User: The target is a bacterial HD domain-containing protein, possibly just one domain of it. Where does this 68-residue minibinder sit?

Target: MVATRQSHQHDKAGDFFSRVESLDLSQEKISLLNKAQQLCQTCNNSERQNTAIEMVEILVELNLDADSLATAYLTPYYLNDLVSIDAVEEHLGNHVAVLLTGVSQMA

Starting binder: GSREFAEDLFTFGRGFALKAGLSEELEEAEEEFKQIEDPEERKKYAIKFIKNIKKKKAERKAKKKEED

The two are predicted to dock like this:
Amino acid sequence: MVATRQSHQHDKAGDFFSRVESLDLSQEKISLLNKAQQLCQTCNNSERQNTAIEMVEILVELNLDADSLATAYLTPYYLNDLVSIDAVEEHLGNHVAVLLTGVSQMA
Amino acid sequence: GSREFAEDLFTFGRGFALKAGLSEELEEAEEEFKQIEDPEERKKYAIKFIKNIKKKKAERKAKKKEED
Repeated sequence: MVATRQSHQHDKAGDFFSRVESLDLSQEKISLLNKAQQLCQTCNNSERQNTAIEMVEILVELNLDADSLATAYLTPYYLNDLVSIDAVEEHLGNHVAVLLTGVSQMA
Repeated sequence: GSREFAEDLFTFGRGFALKAGLSEELEEAEEEFKQIEDPEERKKYAIKFIKNIKKKKAERKAKKKEED
């Protein structure tokens, strides 16, 4: 019996891992995206996570680097004040944090 | 309805363009993006914008190297 329960349980972390695995990413990209997901999982916001995953799926096709993909994942959370720059710097490093500050910069 | 999605995607593109030093291209893209009302066309525009920024960054590097 193949005991697969993926489609019956809409675990937000499970949806993330399933969709990210299908992208066939390098370990560097997977590792950083996992950190971004872990940072945001306490938010428990399926709408924001779906947006974040969709952004990553699109941007992978444009061959962006790991820091840019992680920044993209964090963007819908950051724009809605669901994650702080300090937390991003602590968990994903300064480069991702700097990229995120540029996302919200206004003219 | 992915209007919020297109806005988030374009906003990511802003940061990407600013990091690349392409603020003039961003300003032009912002004016064009504002004029698009259809959510799917806004999404397509945002994707094209990000792709263009990546391309222009590569072209600027190539031109700088050639001028040396």

Reply: Its first and third helices cover a mostly helical, hydrophobic patch that includes target Met55, Ile58, Leu59, Leu62 and Leu64. All structures and binding effects here are computed, not measured.

User: I'll call the best design so far the template, with changes always in the binder and their contact partners in the target. What about D8F/L9M? Asp8 touches Pro76, and Leu9 meets Met55 and Leu59.

Reply: Predicted binding is essentially unchanged. Phe8 adds Thr51, Met55 and Leu79, and Met9 adds Ile58, but the extra coverage brings no clear benefit.

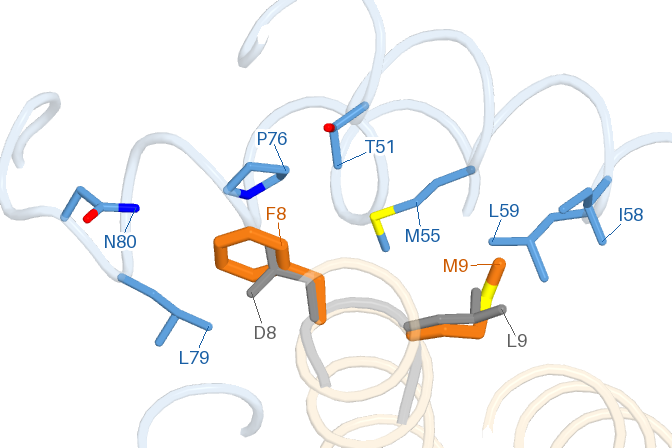
D8F/L9M near target Met55, Leu59 and Pro76, with old side chains gray, new ones orange and target residues blue. These views use one predicted model apiece and draw its polar contacts as dashes; some don't hold up in repeat predictions, and the text doesn't count them.

User: E4D/L9N? Glu4 lies near the like-charged Glu47, and Leu9 rests on Met55 and Leu59.

Reply: The calculation strongly disfavors it and cannot place the binder reliably. Burying a polar amide against hydrophobic side chains is a plausible cause, though Asp4 may contribute.

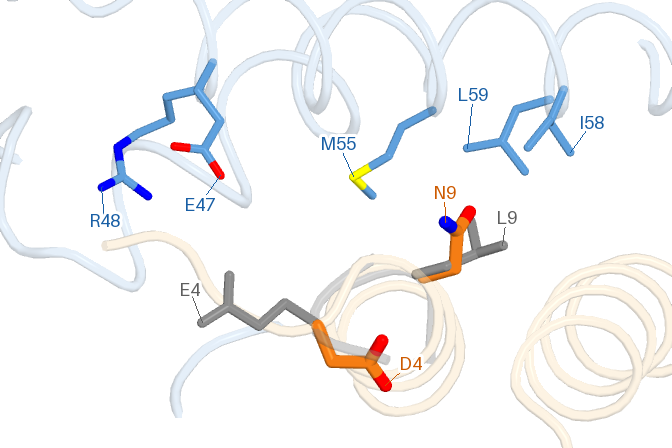
E4D/L9N with target Glu47, Met55 and Leu59.

User: F5I/L18R? Phe5 spans Thr51, Glu54, Met55 and Ile58, while Leu18 touches Gln105.

Reply: Predicted binding holds steady. Ile5 loses Ile58, which binder Leu9 picks up, perhaps compensating. Arg18 hydrogen-bonds to the Gln105 backbone and touches Met106.

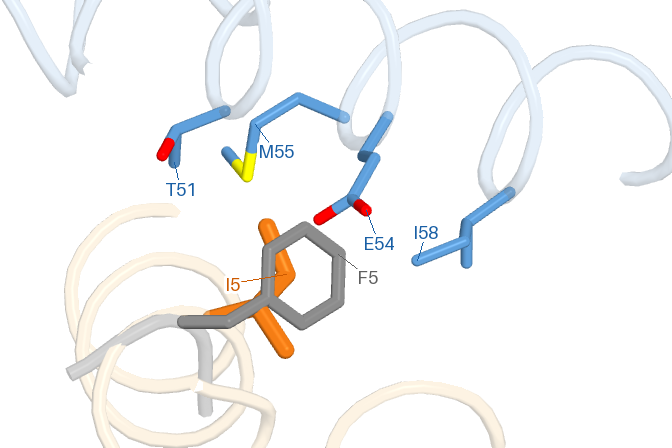
F5I with target Thr51, Glu54, Met55 and Ile58.

User: D8S/F12I? Asp8 touches Pro76, and Phe12 nestles among Met55, Leu59, Leu64, Ser68, Thr71 and Ala72.

Reply: This variant is predicted to bind far more weakly. Ser8 shifts to Met55, while Ile12 gains Thr75 but loses Leu64, Ser68 and Thr71. Isoleucine probably underfills the ring's pocket, although the changes aren't separated.

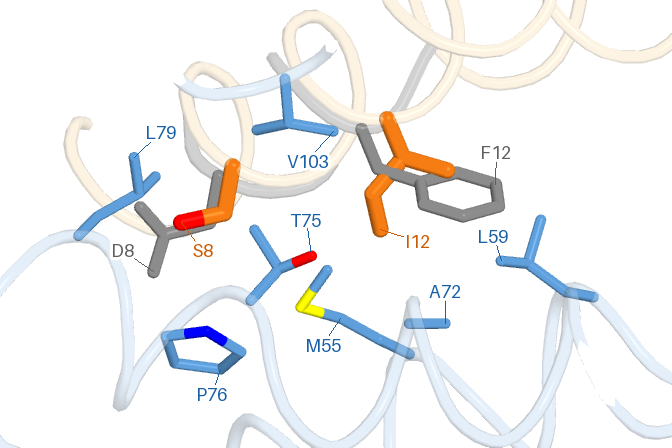
D8S/F12I with target Met55, Leu59, Ala72 and Pro76.

User: D8L/K54H? Besides Asp8 at Pro76, this replaces Lys54, which touches Leu64 and hydrogen-bonds to the Leu62 backbone.

Reply: The calculation shows no real preference. Leu8 adds Met55. His54 keeps Leu64 and bonds to the Asn63 backbone instead, apparently an even trade.

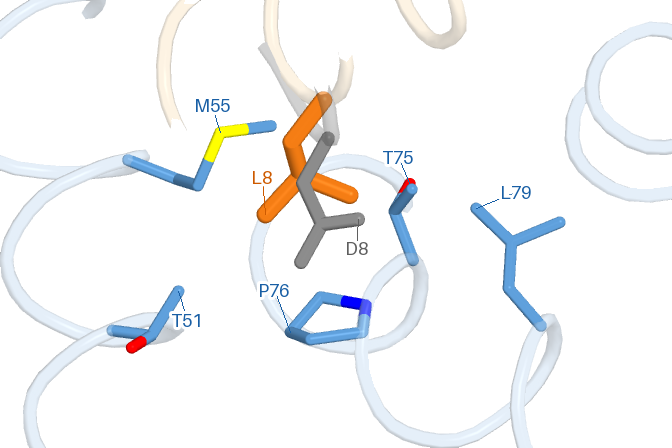
D8L with target Met55 and Pro76.

User: F5M/I47L? Phe5 covers Thr51, Glu54, Met55 and Ile58, and Ile47 also meets Ile58.

Reply: Predicted binding is reduced. Both new residues keep the same partners, so the contacts don't explain the drop.

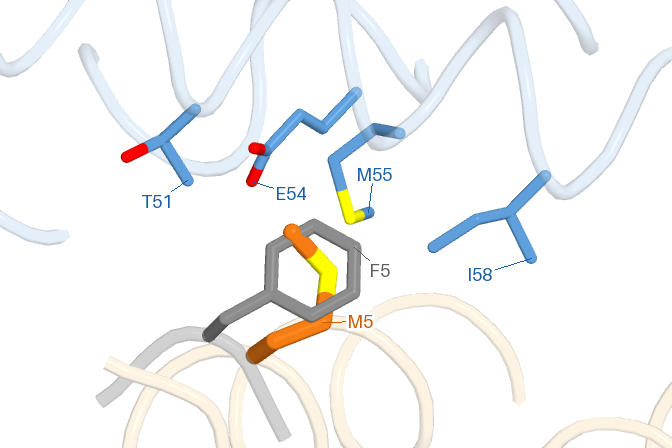
F5M with target Thr51, Glu54, Met55 and Ile58.

User: And F5H/I47W, at those same positions flanking Ile58?

Reply: The calculation disfavors it. His5 touches Thr51 and hydrogen-bonds to Glu54 but leaves Met55 and Ile58. Trp47 contacts Ile58 and Leu62 and bonds to the Ile58 backbone. The new bonds may not repay the hydrophobic contact lost at position 5.

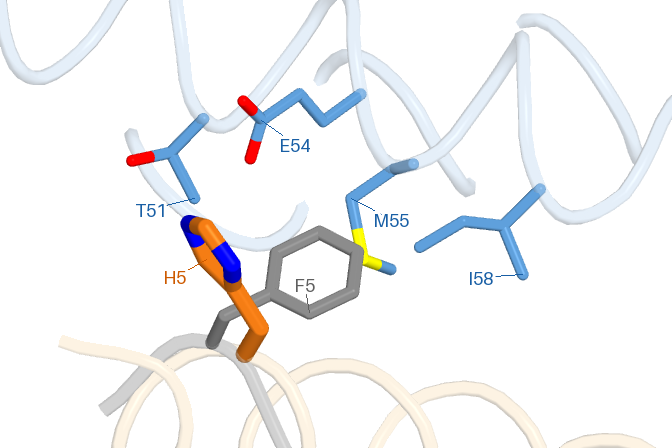
F5H with target Thr51, Glu54 and Met55.

User: E4L/F5Y? Glu4 is close to Glu47, and Phe5 lies along the helix bearing Met55.

Reply: Weaker binding is predicted. Leu4 removes the charge repulsion but finds no lasting partner, and Tyr5 only grazes Thr51. Its hydroxyl may keep the ring from settling where phenylalanine does.

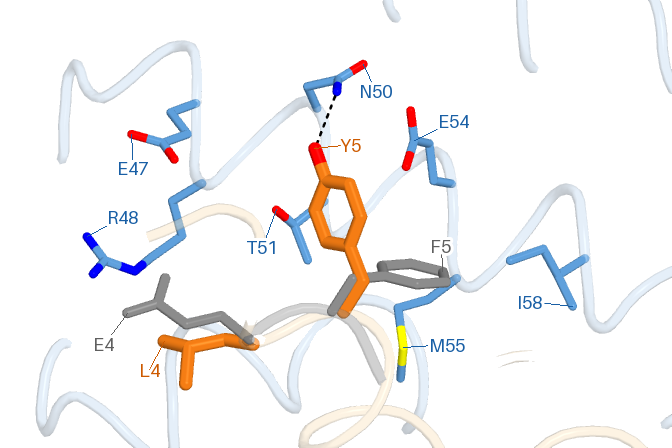
E4L/F5Y with target Glu47, Thr51 and Met55.

User: L26F/K63A, in the second and third helices? Neither original residue consistently contacts the target.

Reply: Predicted binding stays about level. The replacements also remain off the interface, which probably explains it.

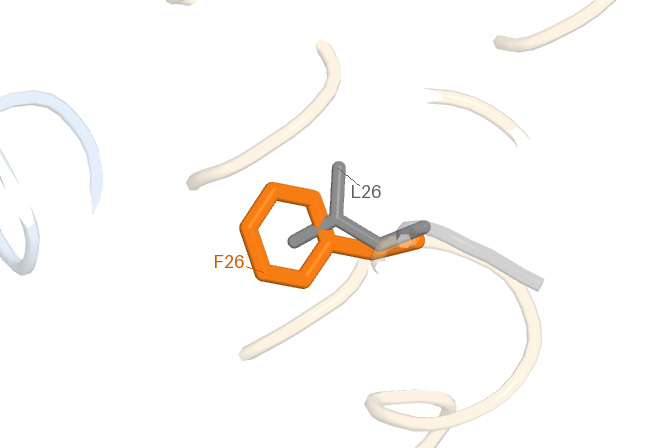
L26F, with no target residue near enough to draw.

User: G1S/K19S? Gly1 has no regular partner, while Lys19 hydrogen-bonds to His95 and lies against Leu99.

Reply: Predicted binding is improved, and this becomes the template. Ser1 brushes Glu47, and Ser19 keeps just a light touch on Leu99, without the His95 bond. These contacts don't account for the gain, and neither change can be credited alone.

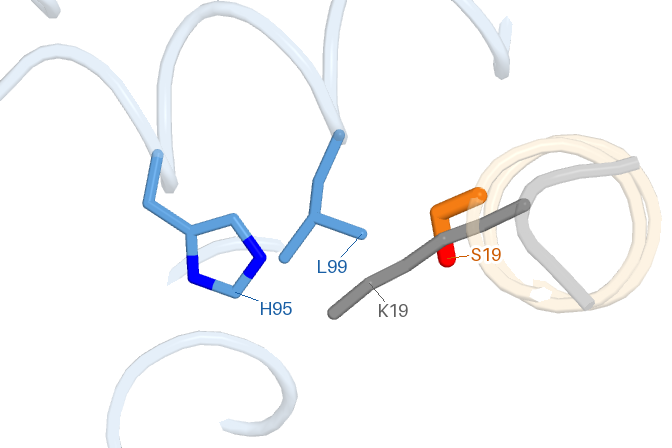
K19S with target His95 and Leu99.

User: F5R/D8G on that template? Phe5 keeps its original partners, and Asp8 now skims Thr51, Met55, Thr75, Pro76 and Leu79.

Reply: Predicted binding is sharply reduced. Arg5 forms a salt bridge with Glu54 but abandons Thr51, Met55 and Ile58, and Gly8 only faintly meets Met55 and Thr75. Lost hydrophobic cover is a likely cost, and glycine may also loosen the helix.

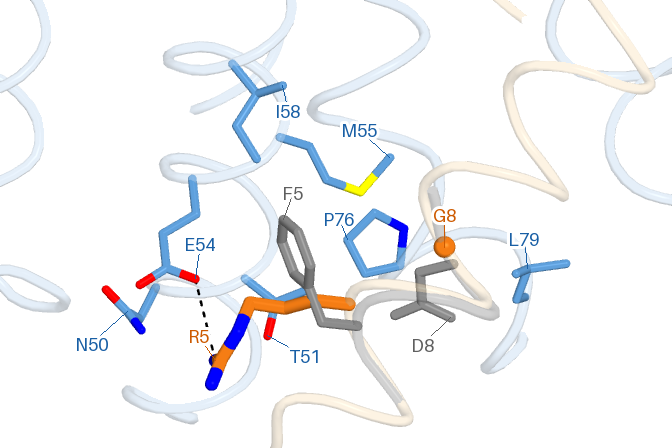
F5R/D8G with target Glu54, Met55 and Pro76.

User: T11D/F16Y? Thr11 contacts Leu79 and Val103, and Phe16 rests on Leu64.

Reply: The variant is predicted to bind more tightly and takes over as the template. Asp11 keeps only Leu79, Tyr16 stays on Leu64, and binder Phe12 loses Met55. Nothing here explains the improvement or shows which change drives it.

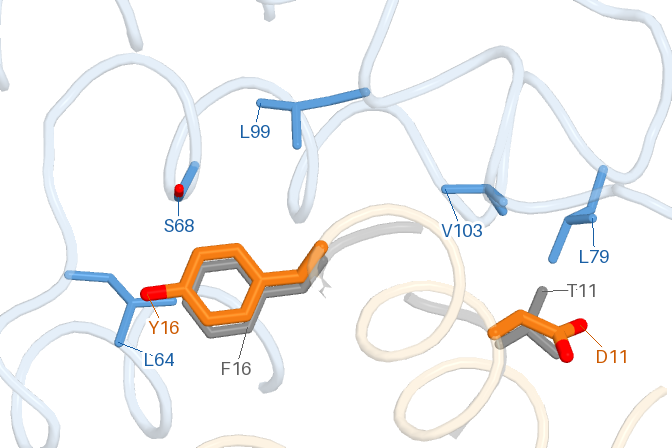
T11D/F16Y with target Leu64, Leu79 and Val103.

User: F5Y/D8F? Phe5 still reaches Met55 and Ile58, with Asp8 lightly touching the surface around Pro76.

Reply: It is heavily disfavored by the calculation. Phe8 lies across Thr51, Met55, Thr75, Pro76 and Leu79. Tyr5 hydrogen-bonds to Asn50 and Glu54 but loses Met55 and Ile58, and binder Ser19 leaves Leu99. Since Phe8 is tolerated alongside L9M, tyrosine is the likelier cause, though neighboring rings could also crowd each other.

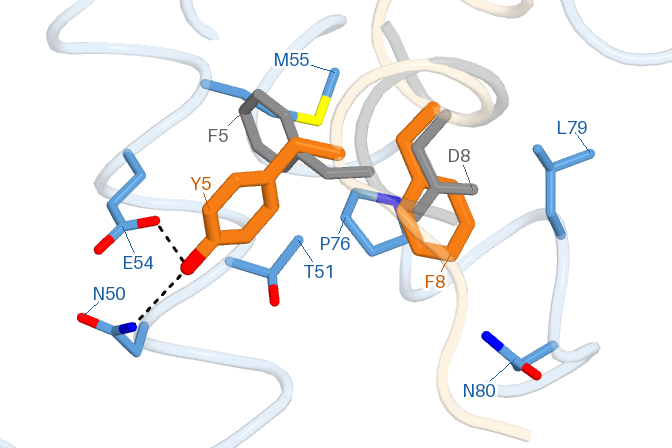
F5Y/D8F with target Asn50, Glu54, Met55 and Pro76.

User: E7Q/D8L? Glu7 has no settled partner, and Asp8 makes only glancing contacts around Pro76.

Reply: Predicted binding is about the same. Gln7 stays off the target, and Leu8 settles against Met55 and Pro76, seemingly adding little.

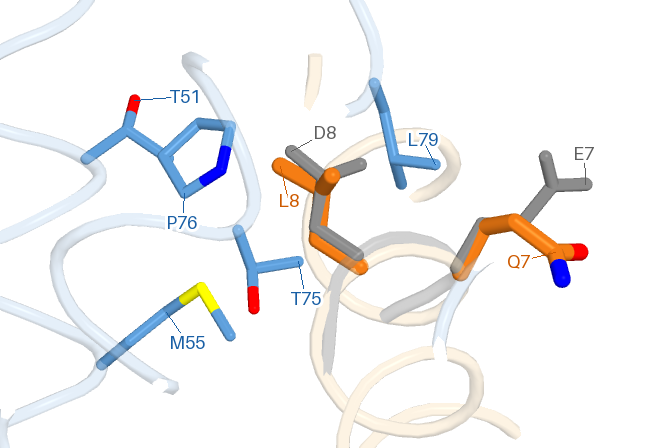
E7Q/D8L with target Met55, Pro76 and Leu79.

User: D8L/K64R, replacing that same Asp8 and a lysine clear of the target?

Reply: The calculation neither favors nor disfavors it. Leu8 again meets Met55 and Pro76, while Arg64 preserves the charge and gains no partner.

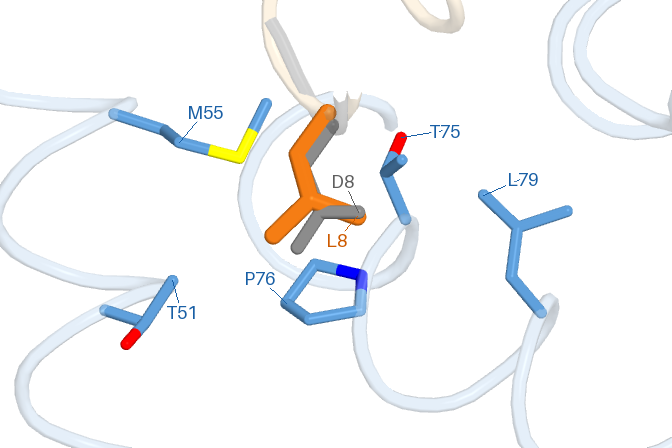
D8L with target Met55, Thr75 and Pro76.

User: D8L/K57I? Asp8 still skims the site, and Lys57 makes no persistent contact.

Reply: Predicted binding hardly moves. Leu8 touches only Met55, and Ile57 doesn't engage the target. Added hydrophobicity at position 8 appears to offer little.

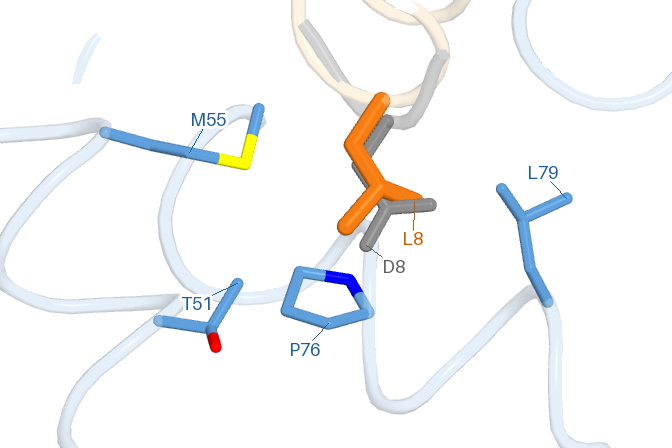
D8L with target Thr51, Met55 and Pro76.

User: Which design comes out best overall?

Reply: The one carrying G1S/T11D/F16Y/K19S. It has a confidently modelled interface and is predicted to bind much more tightly than the starting design.

Final binder: SSREFAEDLFDFGRGYALSAGLSEELEEAEEEFKQIEDPEERKKYAIKFIKNIKKKKAERKAKKKEED

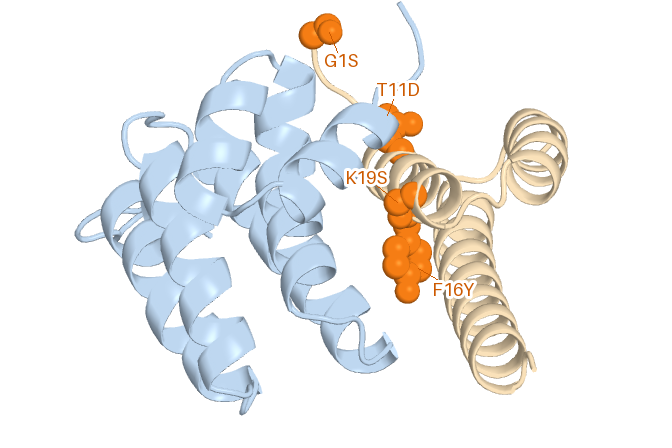
The final complex, with the target pale blue, the binder pale orange and the G1S/T11D/F16Y/K19S side chains as orange spheres.

User: So what does this target want from a binder?

Reply: The predictions favor a hydrophobic center: binder Phe5 over target Met55 and Ile58, leucine or methionine at 9 against Met55, and Phe12 in the pocket around Leu59, Leu64 and Ala72. Isoleucine at 5 is tolerated alongside L18R. Binder Ile47, Ile50 and Lys51 cover the target's Ile58 to Leu62 stretch, while binder Lys54 and Arg14 hydrogen-bond to target backbone at Leu62/Asn63 and Val103, respectively.

Around that center, the calculation favors binder Ser1 with Ser19, and Asp11 with Tyr16, each known only as a pair. Larger hydrophobic residues at 8 bring no evident gain. The predictions argue against polar or charged side chains at 5 and 9, even ones that bond to target Glu54 from position 5, and against shrinking Phe12, although each of these is seen only with a second change.